User: The target is carbonic anhydrase from Enterococcus: MKKRNIRNMDVEWSYSGDRGPEHWHTLCDWFAQGAAFPDQSPISLAYTSICGQKTVDESIAFHYEEELFSEKEFKNTIHFVPPNTQSFLVFQGTEYRLTDIHFHTPSEHLLEEIQYPIEFHLVHMNEAGQNLVVGCLFDLVEEENKFSQLKKRIEVSQRTHEFSFDPSLFLPEQRAHFHYTGSLTTPPTKGPIPWFVFQETQKMDWALVRLLKAGMLEYNNRPLQAKNQRKIYFVE

The starting nanobody, numbered sequentially rather than by an antibody scheme, is: EVQLVESGGGLVQAGGSLRLSCAASGSVFSISFLGWYRQAPGKQRVVVASINVDGIGTYSNSVKGRFTISRDNAKNTVYLQMNSLKPEDTAVYYCWLMTPPVDYYWGQGTQVTVSS

Folding the sequences together gives this model.
């Protein structure tokens, strides 16, 4: 039996119509298998909704550094893909290397019960091929901020679609976050995936996002999924 | 270009109600993500409520249960029904609209003042 790719990019899917989120599980067997995992993402996250659950004993430890990224367009968003995977995090003694940064508009998770304009996903993978995803939510602002320098680097790189930056740029100052078990939010919607979503929202320079989404015509957010009886931890 | 025109602000006593309206020009309203933000004196502008294309509203904890966001696509108008108003709700309220892909627009703001 041939080893299957974690993501099947040859199957056409979309965010609306006959190939939209309600139909993803019907488009091929691989998507149906992923959708059979019951604890899907995104969900609504709020501190008041953790129902007295205690903080998780171990937090994530970030070991990000400036590294090269390739810019790639896929499914109504831009992916920053680091060919050398130099940045990583540690969770429960396991290294997860940063493999992809992309975003969704509007946000997929609700954070403190609000849907925000943008959510970035920092996707990681361990040596066993298991994913871990960090989510960061943003409001849009017109004034320049720390993301304006990233925009300038991307503008200079338009011929090569390669540029360097430190992915710590996306991490908020306050590191308190929610942790739960979910899924990928795109086909094959496979799980279990450890999710970490920061409680602190940030502000994104709108001009950067407009540059990244130029020529795209629709939103790319999956609808909310049932929380079910999942435990949601809050980590200080 | 989308223009947003807010109305319905004013002075009200604590415990009272107001209904804010925001009318949008153009043909993109029905496909847009909308929201209400507010800016209290000396503070940053923050989200109060948002509403997606399917009409599902979401609310900050400070207003949940008291405020209701709604949309009327036939009138190109988003509403914020504000009940049980408190002095801490005093702010300039801004209508906000984002169209695919990420073009967004602010209204000019409408003052809401809640007296004790």
């Amino acid at each position: 039996m041939k080893k299957r790719n974690i993501r099947n990019m040859d199957v056409e899917w979309s965010y609306s119509g006959d190939r939209g989120p309600e139909h993803w599980h019907t488009l091929c067997d691989w998507f149906a298998q992923g959708a059979a995992f019951p604890d899907q993402s995104p969900i609504s996250l709020a501190y008041t909704s953790i129902c007295g659950q205690k903080t998780v004993d171990e937090s994530i430890a970030f070991h990000y550094e400036e590294e090269l990224f390739s810019e790639k367009e896929f499914k109504n968003t831009i992916h920053f893909v680091p060919p050398n995977t130099q940045s990583f995090l540690v969770f429960q003694g396991t290294e997860y290397r940063l493999t992809d940064i992309h975003f969704h508009t509007p946000s997929e998770h609700l954070l403190e019960e609000i849907q925000y304009p943008i959510e970035f996903h920092l996707v990681h993978m361990n040596e066993a091929g298991q994913n871990l995803v960090v989510g960061c939510l943003f409001d849009l602002v017109e004034e320049e901020n720390k993301f304006s320098q990233l925009k300038k680097r991307i503008e200079v790189s338009q011929r090569t679609h390669e540029f360097s930056f430190d992915p710590s740029l996306f991490l908020p100052e306050q590191r308190a976050h929610f942790h739960y078990t979910g899924s990928l939010t795109t086909p094959p919607t496979k799980g279990p995936i450890p999710w970490f979503v920061f409680q602190e929202t940030q502000k994104m320079d709108w001009a950067l996002v407009r540059l990244l989404k130029a020529g795209m015509l629709e939103y790319n957010n999956r609808p909310l999924q049932a929380k079910n009886q999942r435990k949601i931890y809050f980590v200080e | 270009e989308v223009q947003l025109v807010e109305s319905g602000g004013g002075l009200v006593q604590a415990g009272g109600s107001l209904r804010l309206s925001c009318a949008a020009s153009g043909s993109v309203f029905s496909i847009s993500f909308l929201g209400w933000y507010r800016q209290a004196p000396g503070k940053q502008r923050v989200v109060v409520a948002s509403i997606n294309v399917d009409g599902i509203g979401t609310y900050s904890n400070s207003v949940k249960g008291r405020f209701t966001i709604s949309r009327d696509n036939a009138k190109n108008t988003v509403y914020l029904q504000m009940n049980s108003l408190k002095p801490e709700d005093t702010a300039v309220y801004y209508c906000w609209l984002m169209t695919p892909p990420v073009d967004y627009y602010w209204g000019q703001g409408t003052q809401v003042t809640v007296s004790s």

Expert: None of these binders has been made or assayed; all structures and outcomes are predictions.

User: What do the binder edits M98V and Y104R do?

Expert: They are predicted to be very harmful. In CDR3, M98 lies against the target's P106, P117 and Y219, while Y104 meets its L140, E142 and W206. The mutant cannot be placed reliably, so its contacts are unknown. A shorter side chain and a new charge may both suit these largely nonpolar patches poorly.

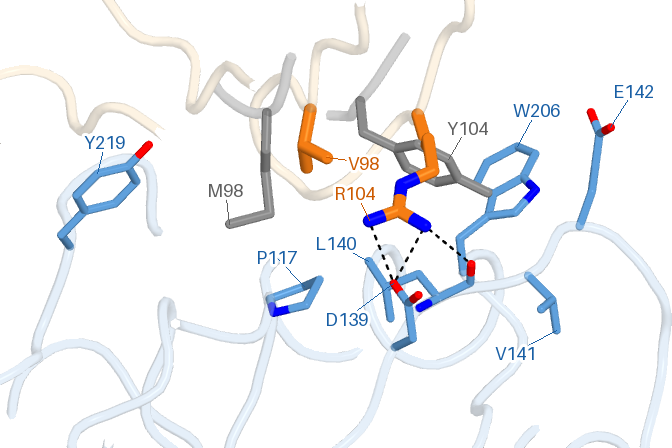
M98V and Y104R near target P117, L140, W206 and Y219, with old side chains gray, new ones orange and target residues blue. These views use one predicted model apiece and draw its polar contacts as dashes; the description keeps to bonds found in a majority of the models.

User: What about F33L with S50D?

Expert: This mutant scores far below the start. F33 in CDR1 sits among the target's P106, Q115, Y116 and Y219, and S50 in CDR2 hydrogen-bonds to the Q115 backbone. No dependable pose emerges, but losing the ring or putting a charge beside that backbone could be responsible.

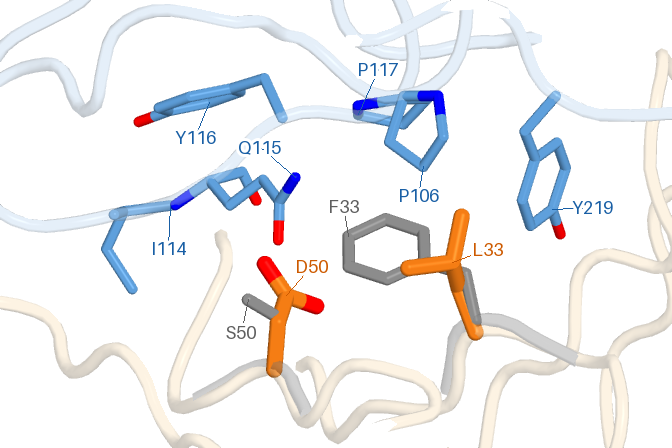
F33L and S50D overlaid on the earlier pose, near target P106, Q115 and Y116.

User: And F33Y with Y104S?

Expert: Severe damage is predicted, and the binding geometry becomes uncertain. Serine removes the ring that covers target L140 and W206, while tyrosine adds a hydroxyl at binder position 33. This pair cannot separate the two effects.

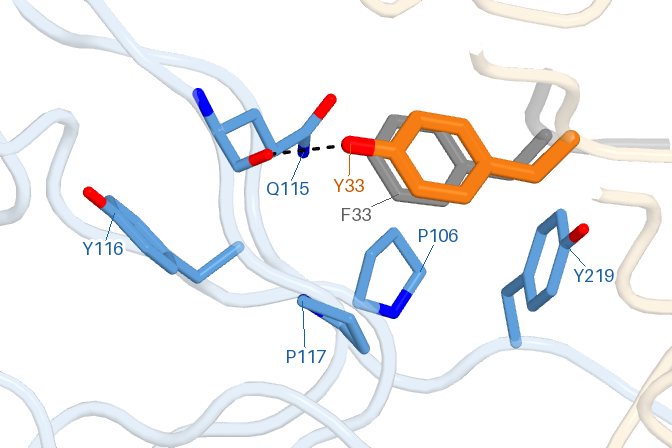
F33Y beside target P106, Q115, Y116 and Y219.

User: What does F33Y do alone?

Expert: It also scores far below the start, with no trustworthy placement. A single added hydroxyl is enough, which suggests that the site around target P106 and Y116 lacks either room or a hydrogen-bond partner for it.

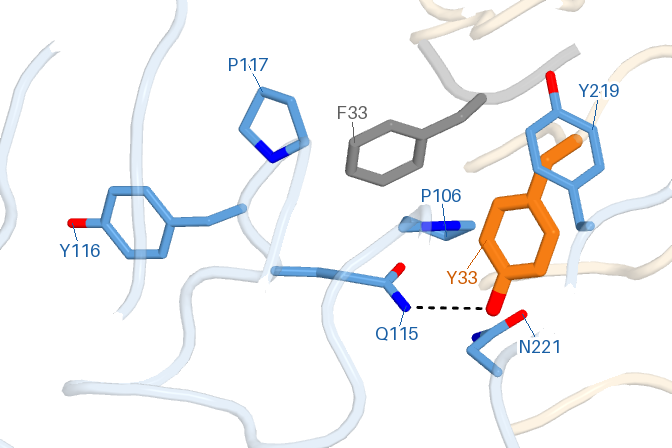
F33Y among target P106, Y116, P117, Y219 and N221.

User: How does F33H with Y104D fare?

Expert: The pair is predicted to be highly damaging, so the start remains the running best. The new contacts cannot be read with confidence. Plausibly, histidine is too polar for the phenylalanine's site, and aspartate is a poor neighbor for the target's hydrophobic L140 and acidic E142.

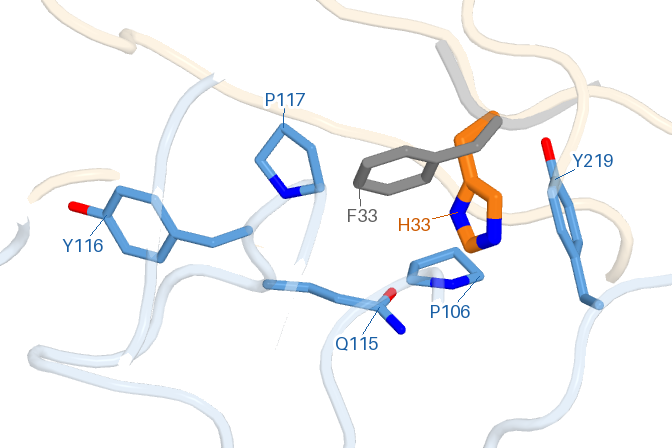
F33H overlaid on the earlier pose, beside target P106, Y116 and Y219.

User: What about T99V and P100L in CDR3?

Expert: Together they score far below the running best. Beforehand, T99 only grazes target Y219, and P100 rests on target E218 and Y219. The mutant's position is unresolved. Changing two adjacent residues might reshape the loop, but neither edit can be singled out.

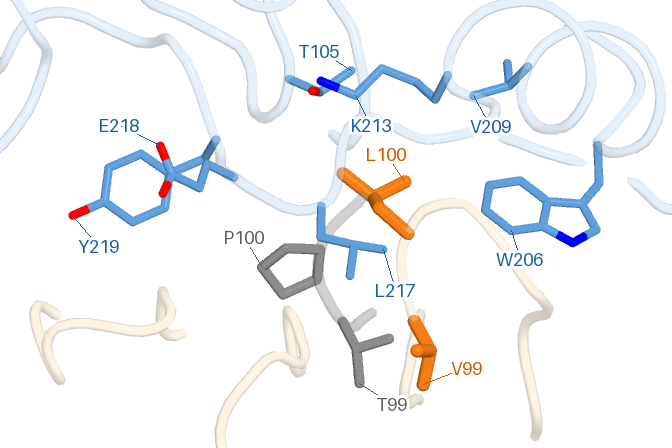
T99V and P100L near target K213, E218 and Y219.

User: And I31N with Y104F?

Expert: This mutant is predicted to be advantageous and becomes the running best. Binder residue 31 just brushes target Y219 either way. F104 gives up the tyrosine's hydrogen bond to the target's E142 backbone, keeps L140 and W206, and adds P117. Elsewhere, binder D103 gains a salt bridge to target K213 and binder W106 reaches L140, while binder T58, K64 and V102 lose some interactions. A purely hydrophobic ring may suit this patch better, though I31N could contribute.

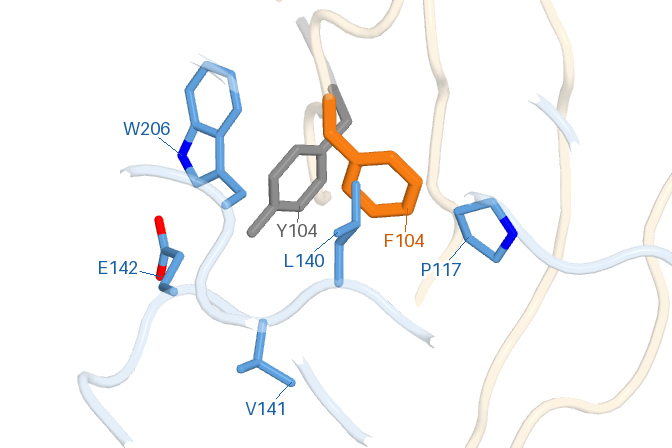
Y104F beside target P117, L140, E142 and W206.

User: On that design, what do S50L and V102S do?

Expert: They are predicted to be strongly harmful, leaving no convincing model of the complex. Leucine cannot make the side-chain hydrogen bond that S50 offers target Q115, and serine puts a polar group where V102 meets target T105, V209 and K213. Either change might account for the drop.

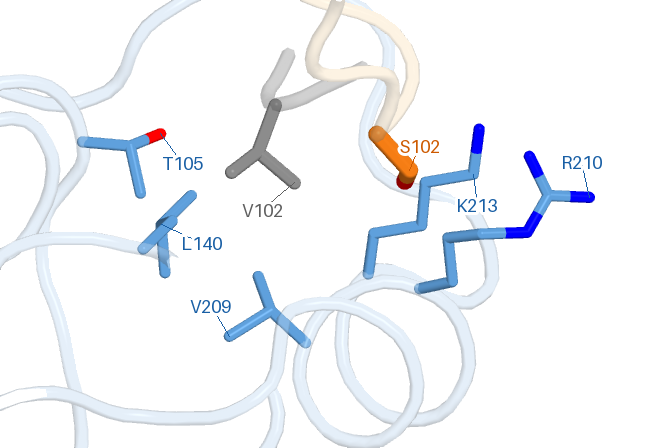
V102S overlaid on the earlier pose, near target T105, V209 and K213.

User: What about P100L by itself?

Expert: It scores above the running best and is carried forward. Leucine contacts target E218 and Y219, as proline does. Binder V53, T58 and S60 gain contacts with target Y219, L110 and I114 respectively, while binder F33 and P101 lose backbone hydrogen bonds. Removing proline's constraint may let the nanobody settle differently. The earlier drop with T99V could therefore reflect that edit or the different background.

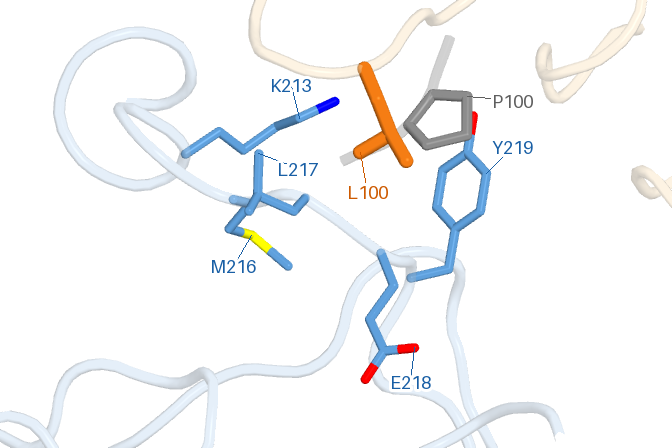
P100L beside target L217, E218 and Y219.

User: How about F33L with F104Y?

Expert: The mutant falls far below the running best, and its pose is unreliable. F33L removes the ring lying against target P106, Q115, Y116 and P117, while F104Y restores a hydroxyl near target L140 and W206. Earlier results make F33L the likelier cause, without isolating it.

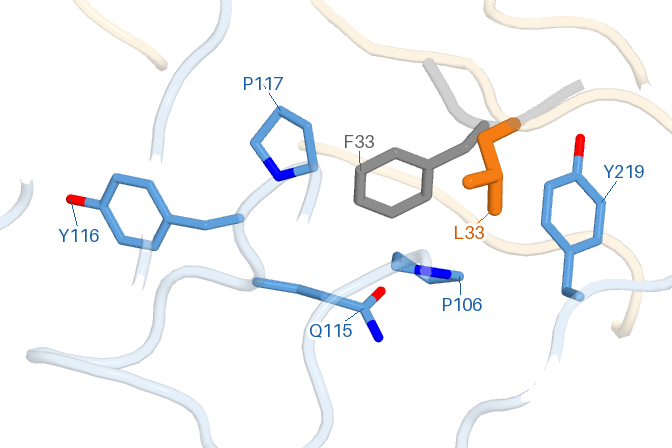
F33L among target P106, Q115, Y116 and P117.

User: What does T99R do?

Expert: It is predicted to be harmful and is not kept. In the running best, T99 makes a backbone hydrogen bond to target K213. Arginine loses this and only skims K213 and Y219. A long, positive side chain near that lysine may displace the loop.

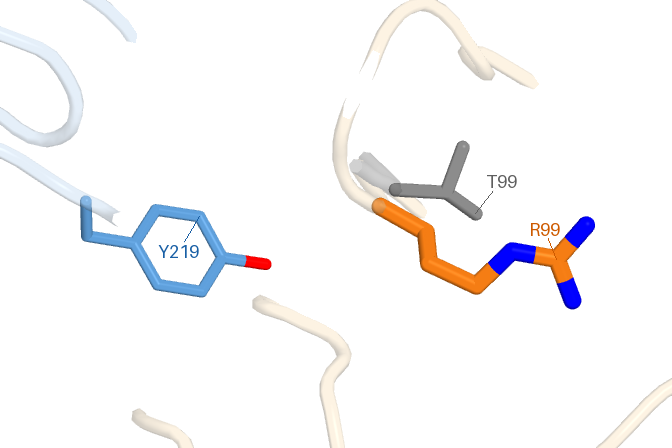
T99R near target Y219.

User: And N52S with V102A?

Expert: These edits are predicted to be helpful, and both join the running best. Binder residue 52 stays at the fringe of target Q115. V102 by now contacts only target K213, whereas A102 also lies against R210 and forms a backbone hydrogen bond to it. Binder W96 gains target L140, and binder P101 gains target A214. Alanine may let the loop approach this helix more closely, although its effect is not separated from that of N52S.

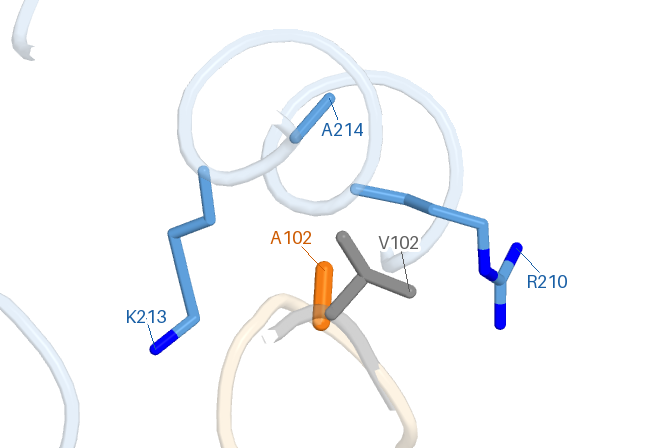
V102A beside target R210, K213 and A214.

User: What about Y59L in CDR2?

Expert: It is predicted to be tolerated, scoring about level, and the running best keeps Y59. Tyrosine has only glancing contact with target E112, E113 and I114, and leucine with the latter two, so this side chain probably contributes little.

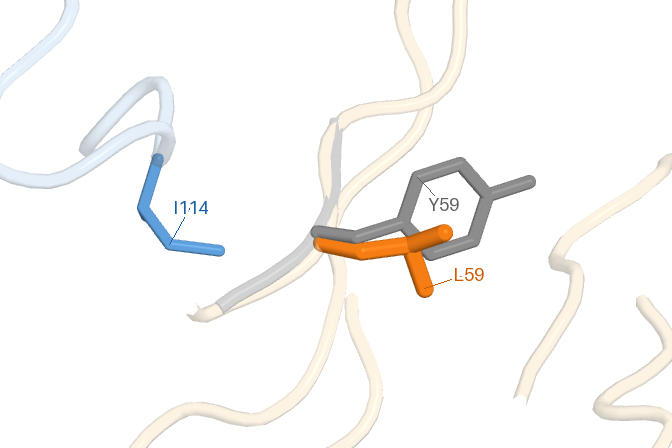
Y59L near target I114.

User: What happens with L100P and A102I?

Expert: This mutant scores far below the running best. P100 still meets target E218 and Y219. I102 reaches target T105, I118, L140, V209 and K213 but loses R210, hydrogen bond included. Binder F33 and P101 regain backbone hydrogen bonds, while binder W96 leaves target P117 and L140, and binder T58 leaves target L110. These trades do not clearly explain so large a drop; restored rigidity and added bulk may both matter.

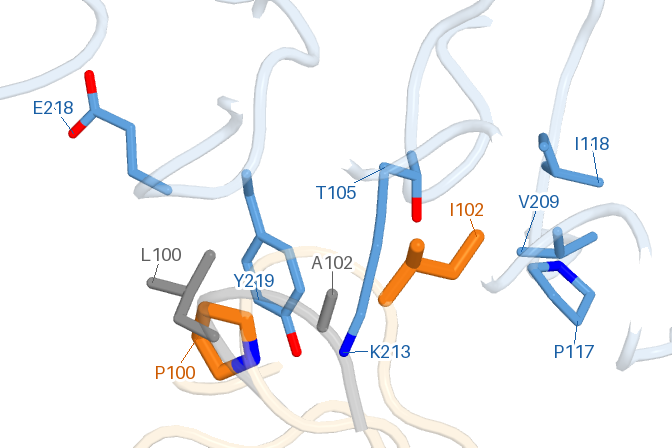
L100P and A102I near target T105, V209, K213 and Y219, with the old binder overlaid on the new pose.

User: Which design is best overall?

Expert: The one carrying I31N, N52S, P100L, V102A and Y104F scores far above the start and has a confidently predicted interface: EVQLVESGGGLVQAGGSLRLSCAASGSVFSNSFLGWYRQAPGKQRVVVASISVDGIGTYSNSVKGRFTISRDNAKNTVYLQMNSLKPEDTAVYYCWLMTLPADFYWGQGTQVTVSS

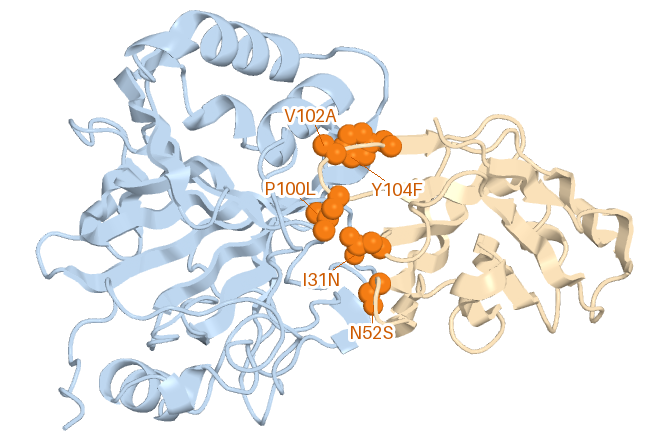
The final complex, with the target pale blue, the binder pale orange and side chains that differ from the start as orange spheres.

User: What does this target want from a binder?

Expert: The predictions favor two hydrophobic rings: F33 against target P106, Q115, Y116 and P117, and F104 against target L140 and the helix bearing W206. Even tyrosine is damaging at 33, while the evidence at 104 comes only from paired edits. In CDR3 they also favor leucine at 100 against target E218 and Y219 and, less certainly, a small alanine at 102 beside target R210 and K213.

The best model retains nonpolar packing from binder W96 and M98, hydrogen bonds from binder S50 and T58 to the target's Q115 backbone, and a salt bridge from binder K64 to target E113. The predictions argue against replacing F33 or placing arginine at 99. More tentatively, they disfavor replacing S50, shortening M98, putting isoleucine at 102, or using a charged or small polar residue at 104.